# Nanobody mutations against a salivary secreted peptide

The target is a salivary secreted peptide from Schizophora.

Target sequence: MYLCSVVLLLLSTTYSINGLSGSGGEGNDYTYGSKATTDTLIARETITKSKMMLQTVTKTYTLTQAGTAKTITYIQITDLKRMRGASAEITSGGVGSTTVTIKFTSARGAGIKSQVEIWGST

Starting nanobody, numbered sequentially rather than by an antibody scheme: QLQLVESGGGLVQAGGSMRLSCAASGFISAASYGWHRQAPGKQRELVAKIGGVSIVEDDSVKGRFTISRDNTKNTVYLQMNSLKVEDTAVYYCAATLGIGGRAYTYWGQGTQVTVSS

Predicted starting complex, target first:
């Protein structure tokens, strides 16, 4: 009884929750914070790095704001590859700060092609 | 409860139009919503997705298909125009959540689109 219940709980979290399934390499899409209708676009950049055979590649993006810096309210990272997309993580800053640093790491033998959108307010 | 339910598929003549709908419940903070398709004997492939305001479209559908989202109805649409026989496939709605530096993609059950010549 008990062991069966534990197994059923683990299995039920994968598919039975109505359409759960893994992505076959759709890559990594991330969202941080919330965008208000009055927020303005700070940056929209495409981050690219060519693949290396049998290796991961990395690339770091750091936001640079000219003039009076806006406070970041929303960050969207969208993987533009059809498969084997790069992961991303914020290594410093982000929502609530005036800057952010994002590290992208590719799948082994794949490259990086991701879009970063950053919005903020004064 | 996370759920994706597709509708709107069916039979259509080449050159025709069709709109697919995906009711997405429980996906308040998804990083992206998209449409994929799988033709018989082929791998599932991305058709179009929305991540934030960014739209990614496969080159084979650019200018013919348009993805859109209605946040008030929690619904994602794929408007398909100028349909070709090679667009025949099962179309799947997908939503991706980015959690703790990882991303998990959820899939709907699929809806058949058949384009006749």
């Amino acid at each position: 009884m008990y062991l069966c219940s534990v197994v059923l709980l683990l299995l039920s979290t994968t598919y039975s929750i109505n359409g759960l399934s893994g992505s076959g390499g759709e890559g990594n899409d991330y969202t941080y914070g919330s965008k208000a209708t009055t927020d303005t676009l700070i940056a929209r950049e495409t981050i690219t790095k060519s693949k290396m055979m049998l290796q991961t590649v990395t690339k770091t993006y750091t936001l640079t704001q000219a003039g009076t810096a806006k406070t970041i309210t929303y960050i969207q990272i969208t993987d533009l590859k059809r498969m084997r997309g790069a992961s991303a993580e914020i290594t410093s800053g982000g929502v609530g700060s005036t800057t952010v640093t994002i590290k992208f790491t590719s799948a082994r033998g794949a490259g990086i092609k991701s879009q970063v959108e950053i919005w903020g307010s004064t | 409860q996370l759920q994706l339910v597709e509708s709107g598929g069916g039979l259509v003549q080449a050159g025709g139009s069709m709109r697919l709908s995906c009711a997405a419940s429980g996906f308040i903070s998804a990083a992206s919503y998209g449409w994929h398709r799988q033709a018989p004997g082929k791998q599932r492939e991305l058709v179009a997705k929305i991540g934030g305001v960014s739209i990614v479209e496969d080159d084979s559908v650019k200018g013919r298909f348009t993805i859109s989202r209605d946040n008030t109805k929690n619904t994602v649409y794929l408007q398909m125009n100028s349909l070709k026989v090679e667009d025949t496939a099962v179309y799947y709605c997908a939503a991706t959540l980015g959690i703790g530096g990882r991303a998990y993609t959820y899939w709907g059950q699929g809806t058949q689109v058949t384009v006749s010549s």

All structures and binding changes here come from a prediction model's assessment of each variant, and none is measured.

## CDR3 beside the target's Gly27 to Asp29

What happens when the starting nanobody, the first template for mutations, has alanine 103 changed to threonine? This CDR3 alanine only grazes the target's Gly27, Asn28 and Asp29.

Result: The variant is predicted to bind worse, and the template stays. The model cannot place it reliably, so contacts offer no explanation, though threonine's branched side chain may fit poorly so near the target backbone.

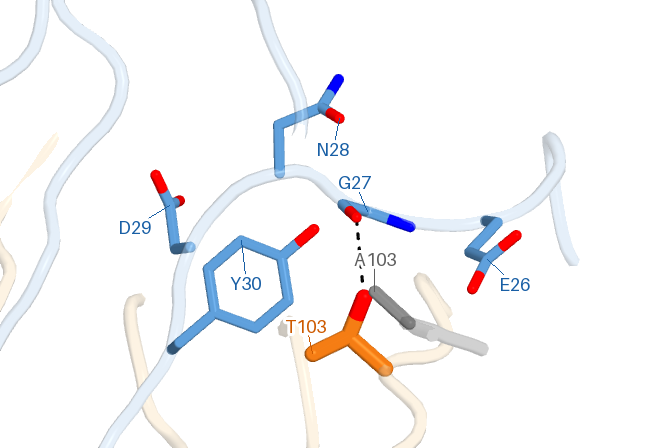
Alanine 103 to threonine, with the old side chain in gray, the new one in orange and target residues Glu26 to Tyr30 in blue. In every panel, a dashed line is a polar contact in that particular model; the text counts only contacts that most of the models share.

## CDR1 and CDR2 around the target's Gln76

What does glycine 52 to valine do in CDR2, where the glycine lightly touches the target's Tyr74, Gln76 and Glu117?

Result: Predicted affinity falls sharply, and no dependable complex emerges. Glycine takes little room and allows backbone angles that valine resists, and either property could matter here.

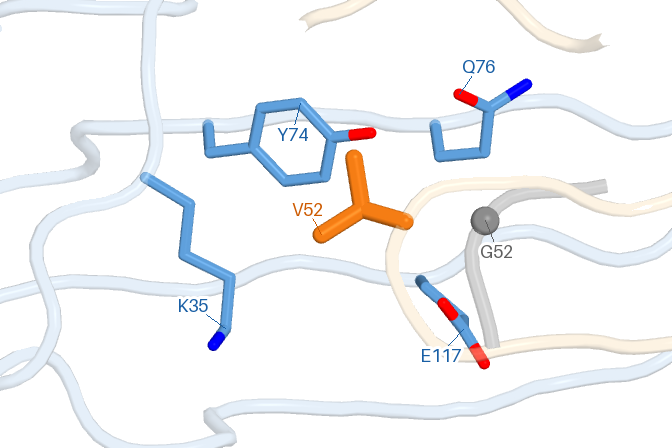
Glycine 52 to valine, near the target's Tyr74, Gln76 and Glu117.

How does glycine 52 to leucine fare beside the same target residues?

Result: It is far less likely to bind, by the model, and its placement is uncertain. Leucine branches farther from the backbone than valine, so the trouble probably goes beyond valine's particular shape.

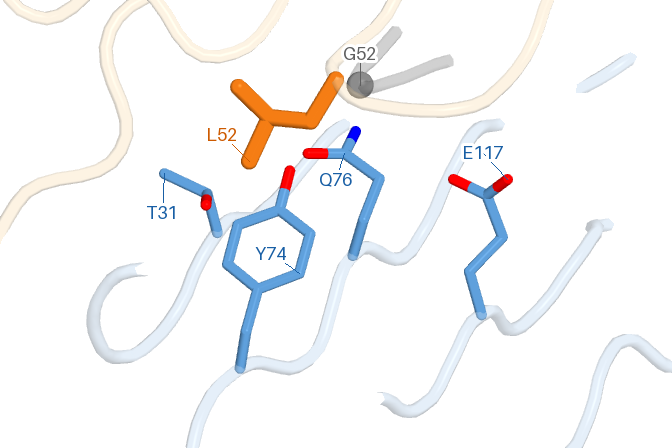
Glycine 52 to leucine, overlaid on the template's pose, with the target's Tyr74, Gln76 and Glu117.

What about alanine 31 to proline with serine 32 to asparagine, both in CDR1? The alanine rests against the target's Asp29, Tyr30 and Thr31 and makes a backbone hydrogen bond to its Gln76. The serine touches and hydrogen-bonds to target Asp29.

Result: The pair is predicted to be very harmful, leaving no trustworthy binding geometry. Proline restricts the backbone and lacks an amide hydrogen, while asparagine may be too long for serine's bond. Either mutation could be responsible.

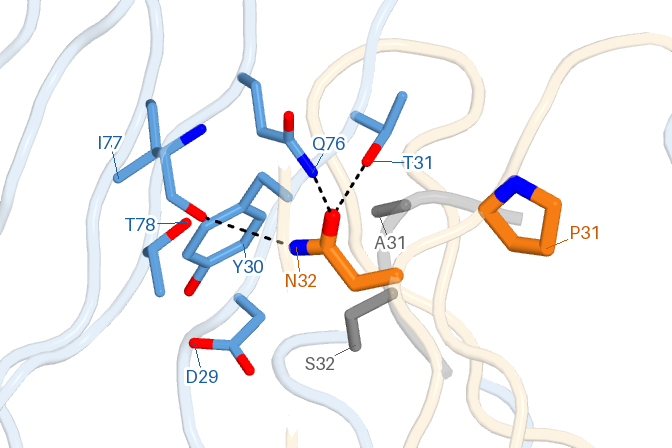
Alanine 31 to proline and serine 32 to asparagine, with the target's Asp29, Tyr30, Thr31 and Gln76.

What follows from glycine 51 to leucine? This CDR2 glycine hydrogen-bonds through its backbone to the target's Thr78.

Result: The variant underperforms badly in silico, and the model finds no convincing way to dock it. A backbone this close to the target may leave too little space for a side chain as large as leucine's.

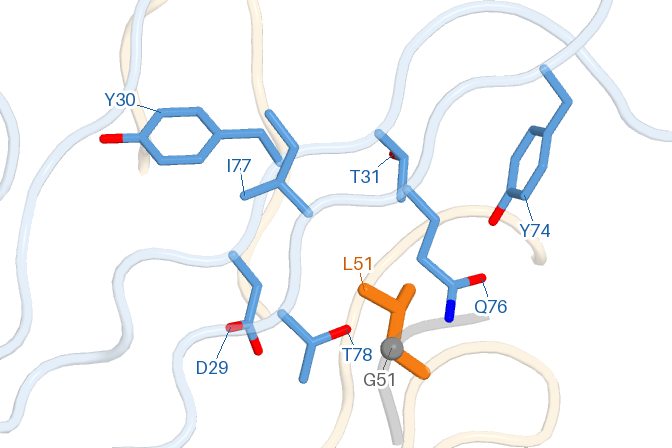
Glycine 51 to leucine, near the target's Gln76, Ile77 and Thr78.

## CDR3 beside the target's Asp29 to Tyr32

What do glycine 98 to leucine and alanine 103 to serine do together? Both CDR3 residues make only glancing contact, the glycine with the target's Asp29 and the alanine with its Gly27 to Asp29.

Result: Predicted affinity rises greatly, and this variant becomes the template. The nanobody shifts, and its Leu98 lies against the target's Tyr30 and Tyr32. Its Ser103 contacts target Gly27 and Tyr30, pairs backbone to backbone with Gly27, and hydrogen-bonds to the backbone of Asn28 and Asp29. A hydrophobic side chain plausibly suits the aromatic rings, and a small hydroxyl the exposed backbone, but the credit cannot be divided.

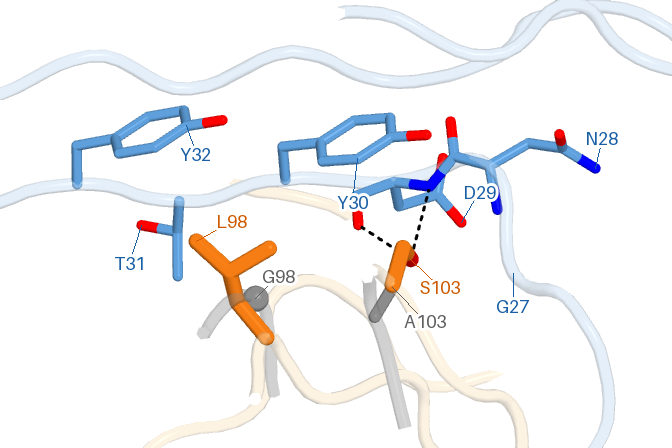
Glycine 98 to leucine and alanine 103 to serine, with target residues Gly27 to Tyr32.

## CDR2 and the contacts around the target's Asp29 and Thr78

How does this template respond to glycine 52 to phenylalanine plus serine 54 to arginine? The glycine still skims the target's Tyr74, Gln76 and Glu117, while the serine sits against its Thr78 and hydrogen-bonds to its Gln115.

Result: The variant is predicted to bind much worse and has no reliable pose. Two bulky residues may overcrowd this part of CDR2, even though arginine could in principle pair with target Glu117.

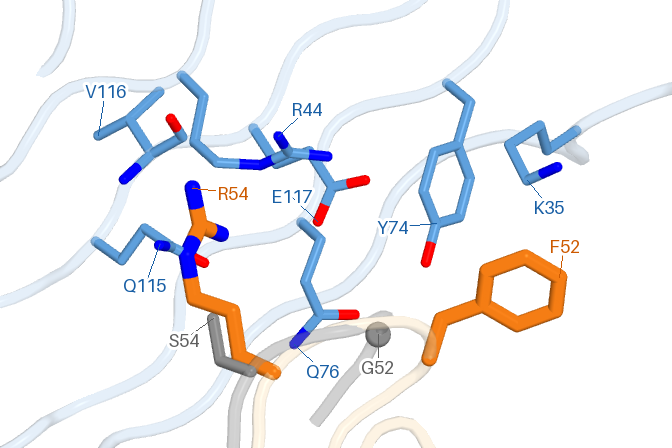
Glycine 52 to phenylalanine and serine 54 to arginine, overlaid on the template's pose, with the target's Tyr74, Gln76, Gln115 and Glu117.

What is the effect of lysine 49 to serine with serine 103 to asparagine? The CDR2 lysine forms a salt bridge with the target's Asp29 and a hydrogen bond to its Asp79 backbone. The CDR3 serine bonds to the target backbone from Gly27 to Asp29.

Result: Predicted affinity drops steeply. The nanobody docks differently, with Ser49 hydrogen-bonding to the target's Glu45 and Asn103 to the target's Arg44. Changing two polar anchors at once probably undermines the original arrangement, though their separate costs are unknown.

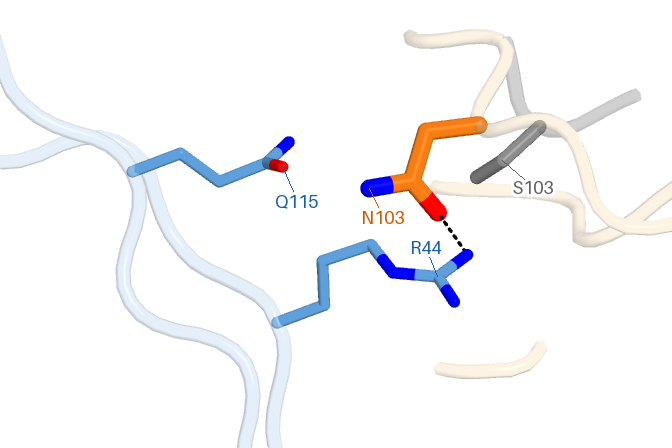
Serine 103 to asparagine, with the template overlaid on the new pose, near the target's Arg44 and Gln115.

What does glycine 52 to phenylalanine do alone, at its spot bordering the target's Tyr74, Gln76 and Glu117?

Result: It is predicted to be harmful. The ring settles against target Tyr74, and the shifted nanobody gains framework contacts with target Arg82 and Met83. However, its Gly51 and Ser54 lose their hold on target Thr78. Together with valine and leucine, this suggests that bulk at position 52 disturbs how CDR2 sits.

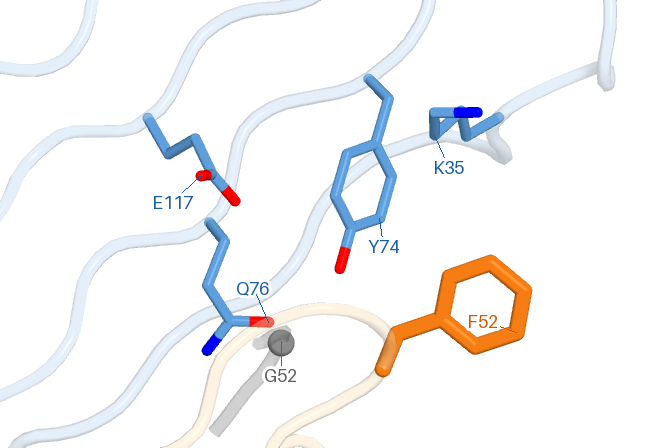
Glycine 52 to phenylalanine, with the target's Lys35, Tyr74, Gln76 and Glu117.

What comes of glycine 51 to alanine, which adds a methyl group where the nanobody backbone bonds to the target's Thr78?

Result: The variant outperforms the template in silico and replaces it. Ala51 now nestles against target Thr78 in place of the hydrogen bond. In the framework, Gln43 reaches target Met83, while Glu45 and Leu46 gain contacts with target Arg82, although the nanobody's Lys49 and Ser54 lose some packing. A methyl group seems to fill a space too small for leucine.

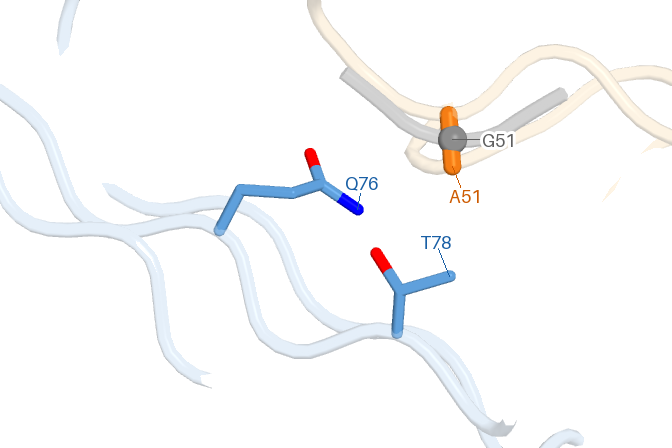
Glycine 51 to alanine, beside the target's Gln76 and Thr78.

## CDR3 along the target's Gly22 to Tyr32, and the far end of CDR2

How do serine 54 to asparagine and leucine 98 to tyrosine fare? The serine hydrogen-bonds to the target's Gln115, and the leucine leans on its Tyr30 and Tyr32.

Result: The variant is much less likely to bind, by the model. Asn54 bonds to both Gln115 and Glu117 of the target, Tyr98 keeps both aromatic partners, and CDR3 gains bonds to the target backbone. These contacts do not explain the loss, and they show that extra hydrogen bonds need not improve a prediction.

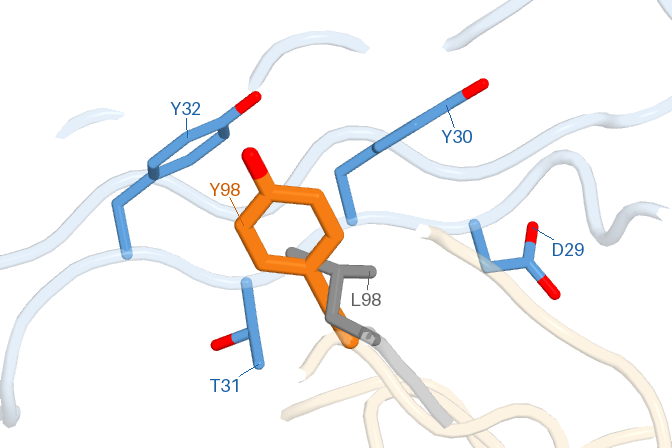
Leucine 98 to tyrosine, with target residues Asp29 to Tyr32.

Does tyrosine 104 to arginine make a difference? This CDR3 tyrosine only brushes the target's Gly25, Glu26 and Gly27.

Result: Predicted affinity is about the same, so the template keeps tyrosine. Arg104 hydrogen-bonds to the backbone of target Gly24 and lies against Gly25, but these contacts apparently bring little net benefit.

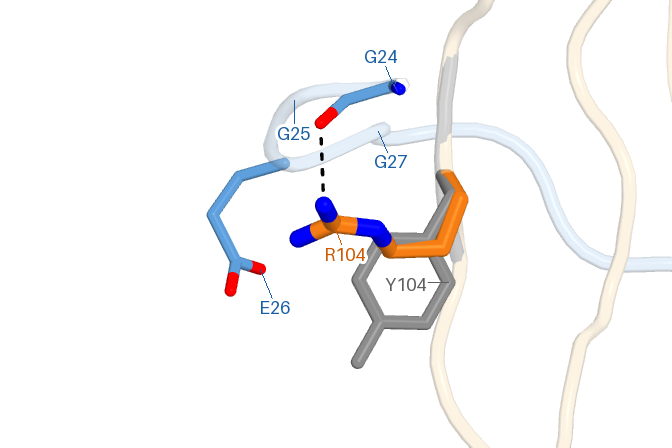
Tyrosine 104 to arginine, with the template overlaid on the new pose, beside target residues Gly24 to Gly27.

What happens with tyrosine 104 to leucine and tyrosine 106 to threonine? The first tyrosine has only its faint contacts with target Gly25 to Gly27, while the second covers target Gly24.

Result: This variant is predicted to bind worse. Leu104 remains peripheral, and Thr106 scarcely reaches the target's Gly22 and Ser23. A flat ring can lie snugly over glycine, so losing the nanobody's Tyr106 is a plausible cause, although that mutation is not tested alone.

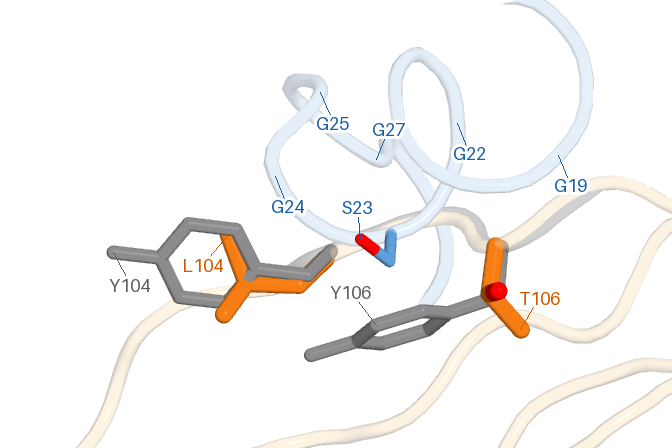
Tyrosine 104 to leucine and tyrosine 106 to threonine, with the template overlaid on the new pose, near target residues Gly22 to Gly25.

And aspartate 58 to glutamate with tyrosine 104 to serine? The CDR2 aspartate forms a salt bridge with the target's Arg82, and the tyrosine sits loosely by its Gly25 to Gly27.

Result: The pair is predicted to be harmless but no advance, and it is not kept. Glu58 contacts target Arg82 without the salt bridge, and Ser104 stays marginal. Position 104 again looks tolerant, and this particular salt bridge may be dispensable when the negative charge remains.

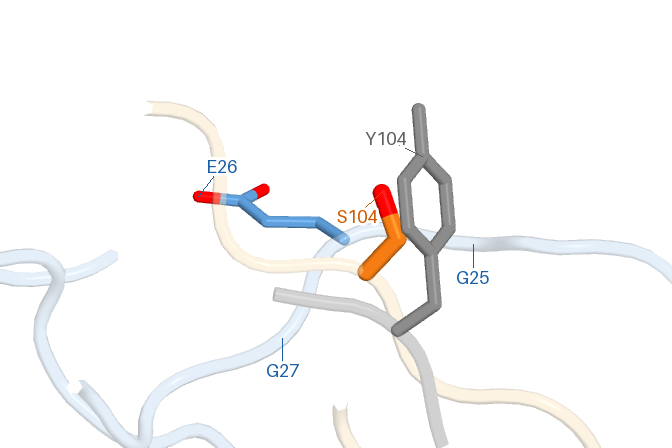
Tyrosine 104 to serine, beside the target's Gly25, Glu26 and Gly27.

What do leucine 98 to phenylalanine and threonine 105 to arginine bring? The leucine contacts the target's Tyr30 and Tyr32, and the threonine pairs its backbone with that of target Gly25.

Result: Predicted affinity falls. Phe98 spans target Tyr30, Thr31 and Tyr32, while Arg105 keeps the backbone pairing and adds a hydrogen bond to target Asn28. The contacts reveal no clear cause, though a rigid ring or a partly buried charge could carry a cost.

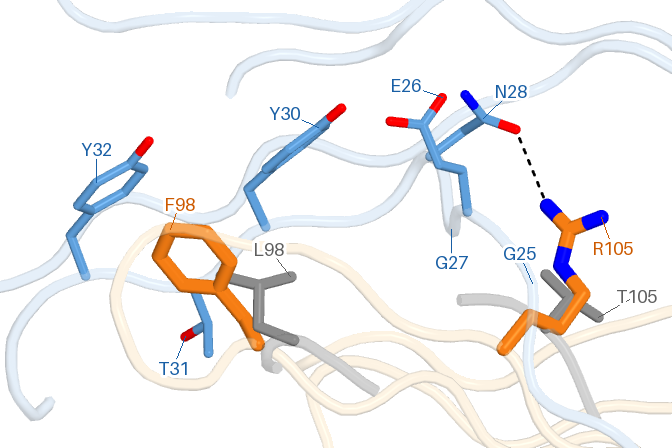
Leucine 98 to phenylalanine and threonine 105 to arginine, with the target's Gly25, Asn28, Tyr30 and Tyr32.

How does serine 103 to tryptophan fare alongside tyrosine 104 to serine? The original serine touches the target's Tyr30 and bonds along its Gly27 to Asp29 backbone, whereas the tyrosine hardly engages the target.

Result: The variant underperforms in silico. Trp103 keeps the backbone bond to target Gly27 and presses on Tyr30 and Thr31, but the bonds to Asn28 and Asp29 disappear. The nanobody shifts, and its Leu98 leaves both target tyrosines. Since Ser104 is tolerated in an earlier variant, tryptophan's bulk is the likelier cause.

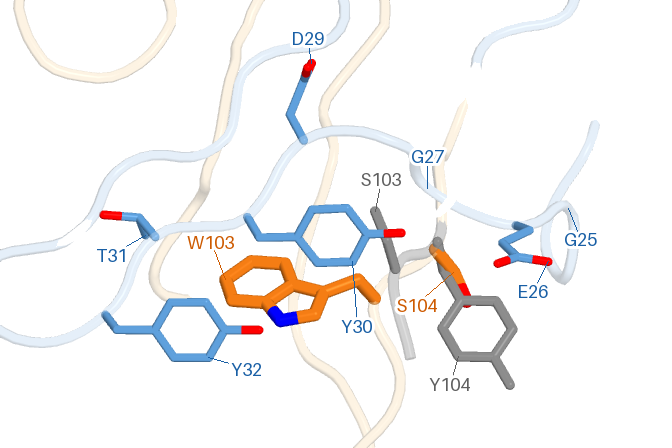
Serine 103 to tryptophan and tyrosine 104 to serine, with the template overlaid on the new pose, near the target's Gly27, Tyr30, Thr31 and Tyr32.

What about leucine 98 to methionine with threonine 105 to isoleucine? The leucine lies on the target's Tyr30 and Tyr32, and the threonine shares a backbone hydrogen bond with its Gly25.

Result: The variant is predicted to bind better and becomes the template. Met98 extends across target Tyr30, Thr31 and Tyr32. Ile105 pairs its backbone with target Gly24 and Gly25 and fits against Gly24 and Gly27, while the nanobody's Ser103 loses its bond to target Asn28. Flexible methionine may mold to the aromatic patch, and isoleucine's preference for extended backbones may support strand pairing, but neither is tested separately.

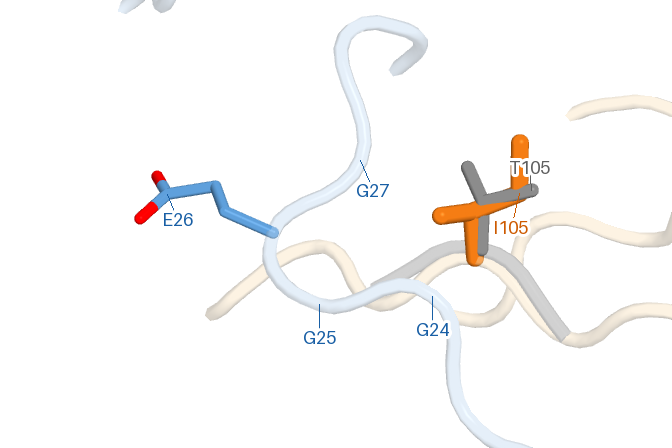
Threonine 105 to isoleucine, beside target residues Gly24 to Gly27.

## The whole interface

The best design carries glycine 51 to alanine, glycine 98 to methionine, alanine 103 to serine and threonine 105 to isoleucine. It is predicted to bind far better than the start, and the model is confident in its interface.

Final sequence: QLQLVESGGGLVQAGGSMRLSCAASGFISAASYGWHRQAPGKQRELVAKIAGVSIVEDDSVKGRFTISRDNTKNTVYLQMNSLKVEDTAVYYCAATLMIGGRSYIYWGQGTQVTVSS

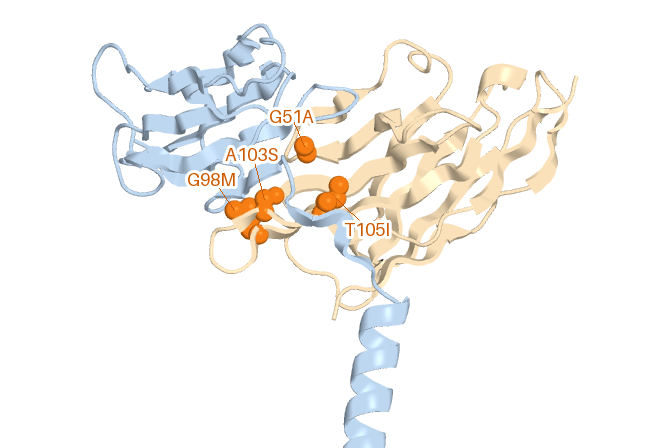
The final complex, with the target in pale blue, the nanobody in pale orange and the side chains that differ from the start as orange spheres.

What does this target want from a binder? The predictions favor a CDR3 that pairs with the target's glycine-rich backbone from Gly22 to Gly27, here through the nanobody's Ser103, Ile105 and neighboring framework Trp107. They favor a small hydroxyl side chain at binder position 103, isoleucine at 105, probably a ring at 106, and a flexible hydrophobic residue at 98 to cover target Tyr30 and Tyr32. These preferences rest mostly on paired mutations. Position 104 appears comparatively free to vary.

The favored design also surrounds target Asp29 with the nanobody's Ala31, Ser32, Thr96 and positively charged Lys49. Its acidic Glu45 and Asp58 meet target Arg82. Near target Thr78 and Tyr74, CDR2 does best with very small residues: alanine at 51 and glycine at 52.

The predictions argue against bulk at binder positions 51 and 52, and against threonine at 103. Variants with larger residues at 103, an aromatic ring at 98, or replacements for Ala31, Ser32, Lys49, Ser54 or Tyr106 also fare worse in silico, though each carries a second mutation that may share the blame.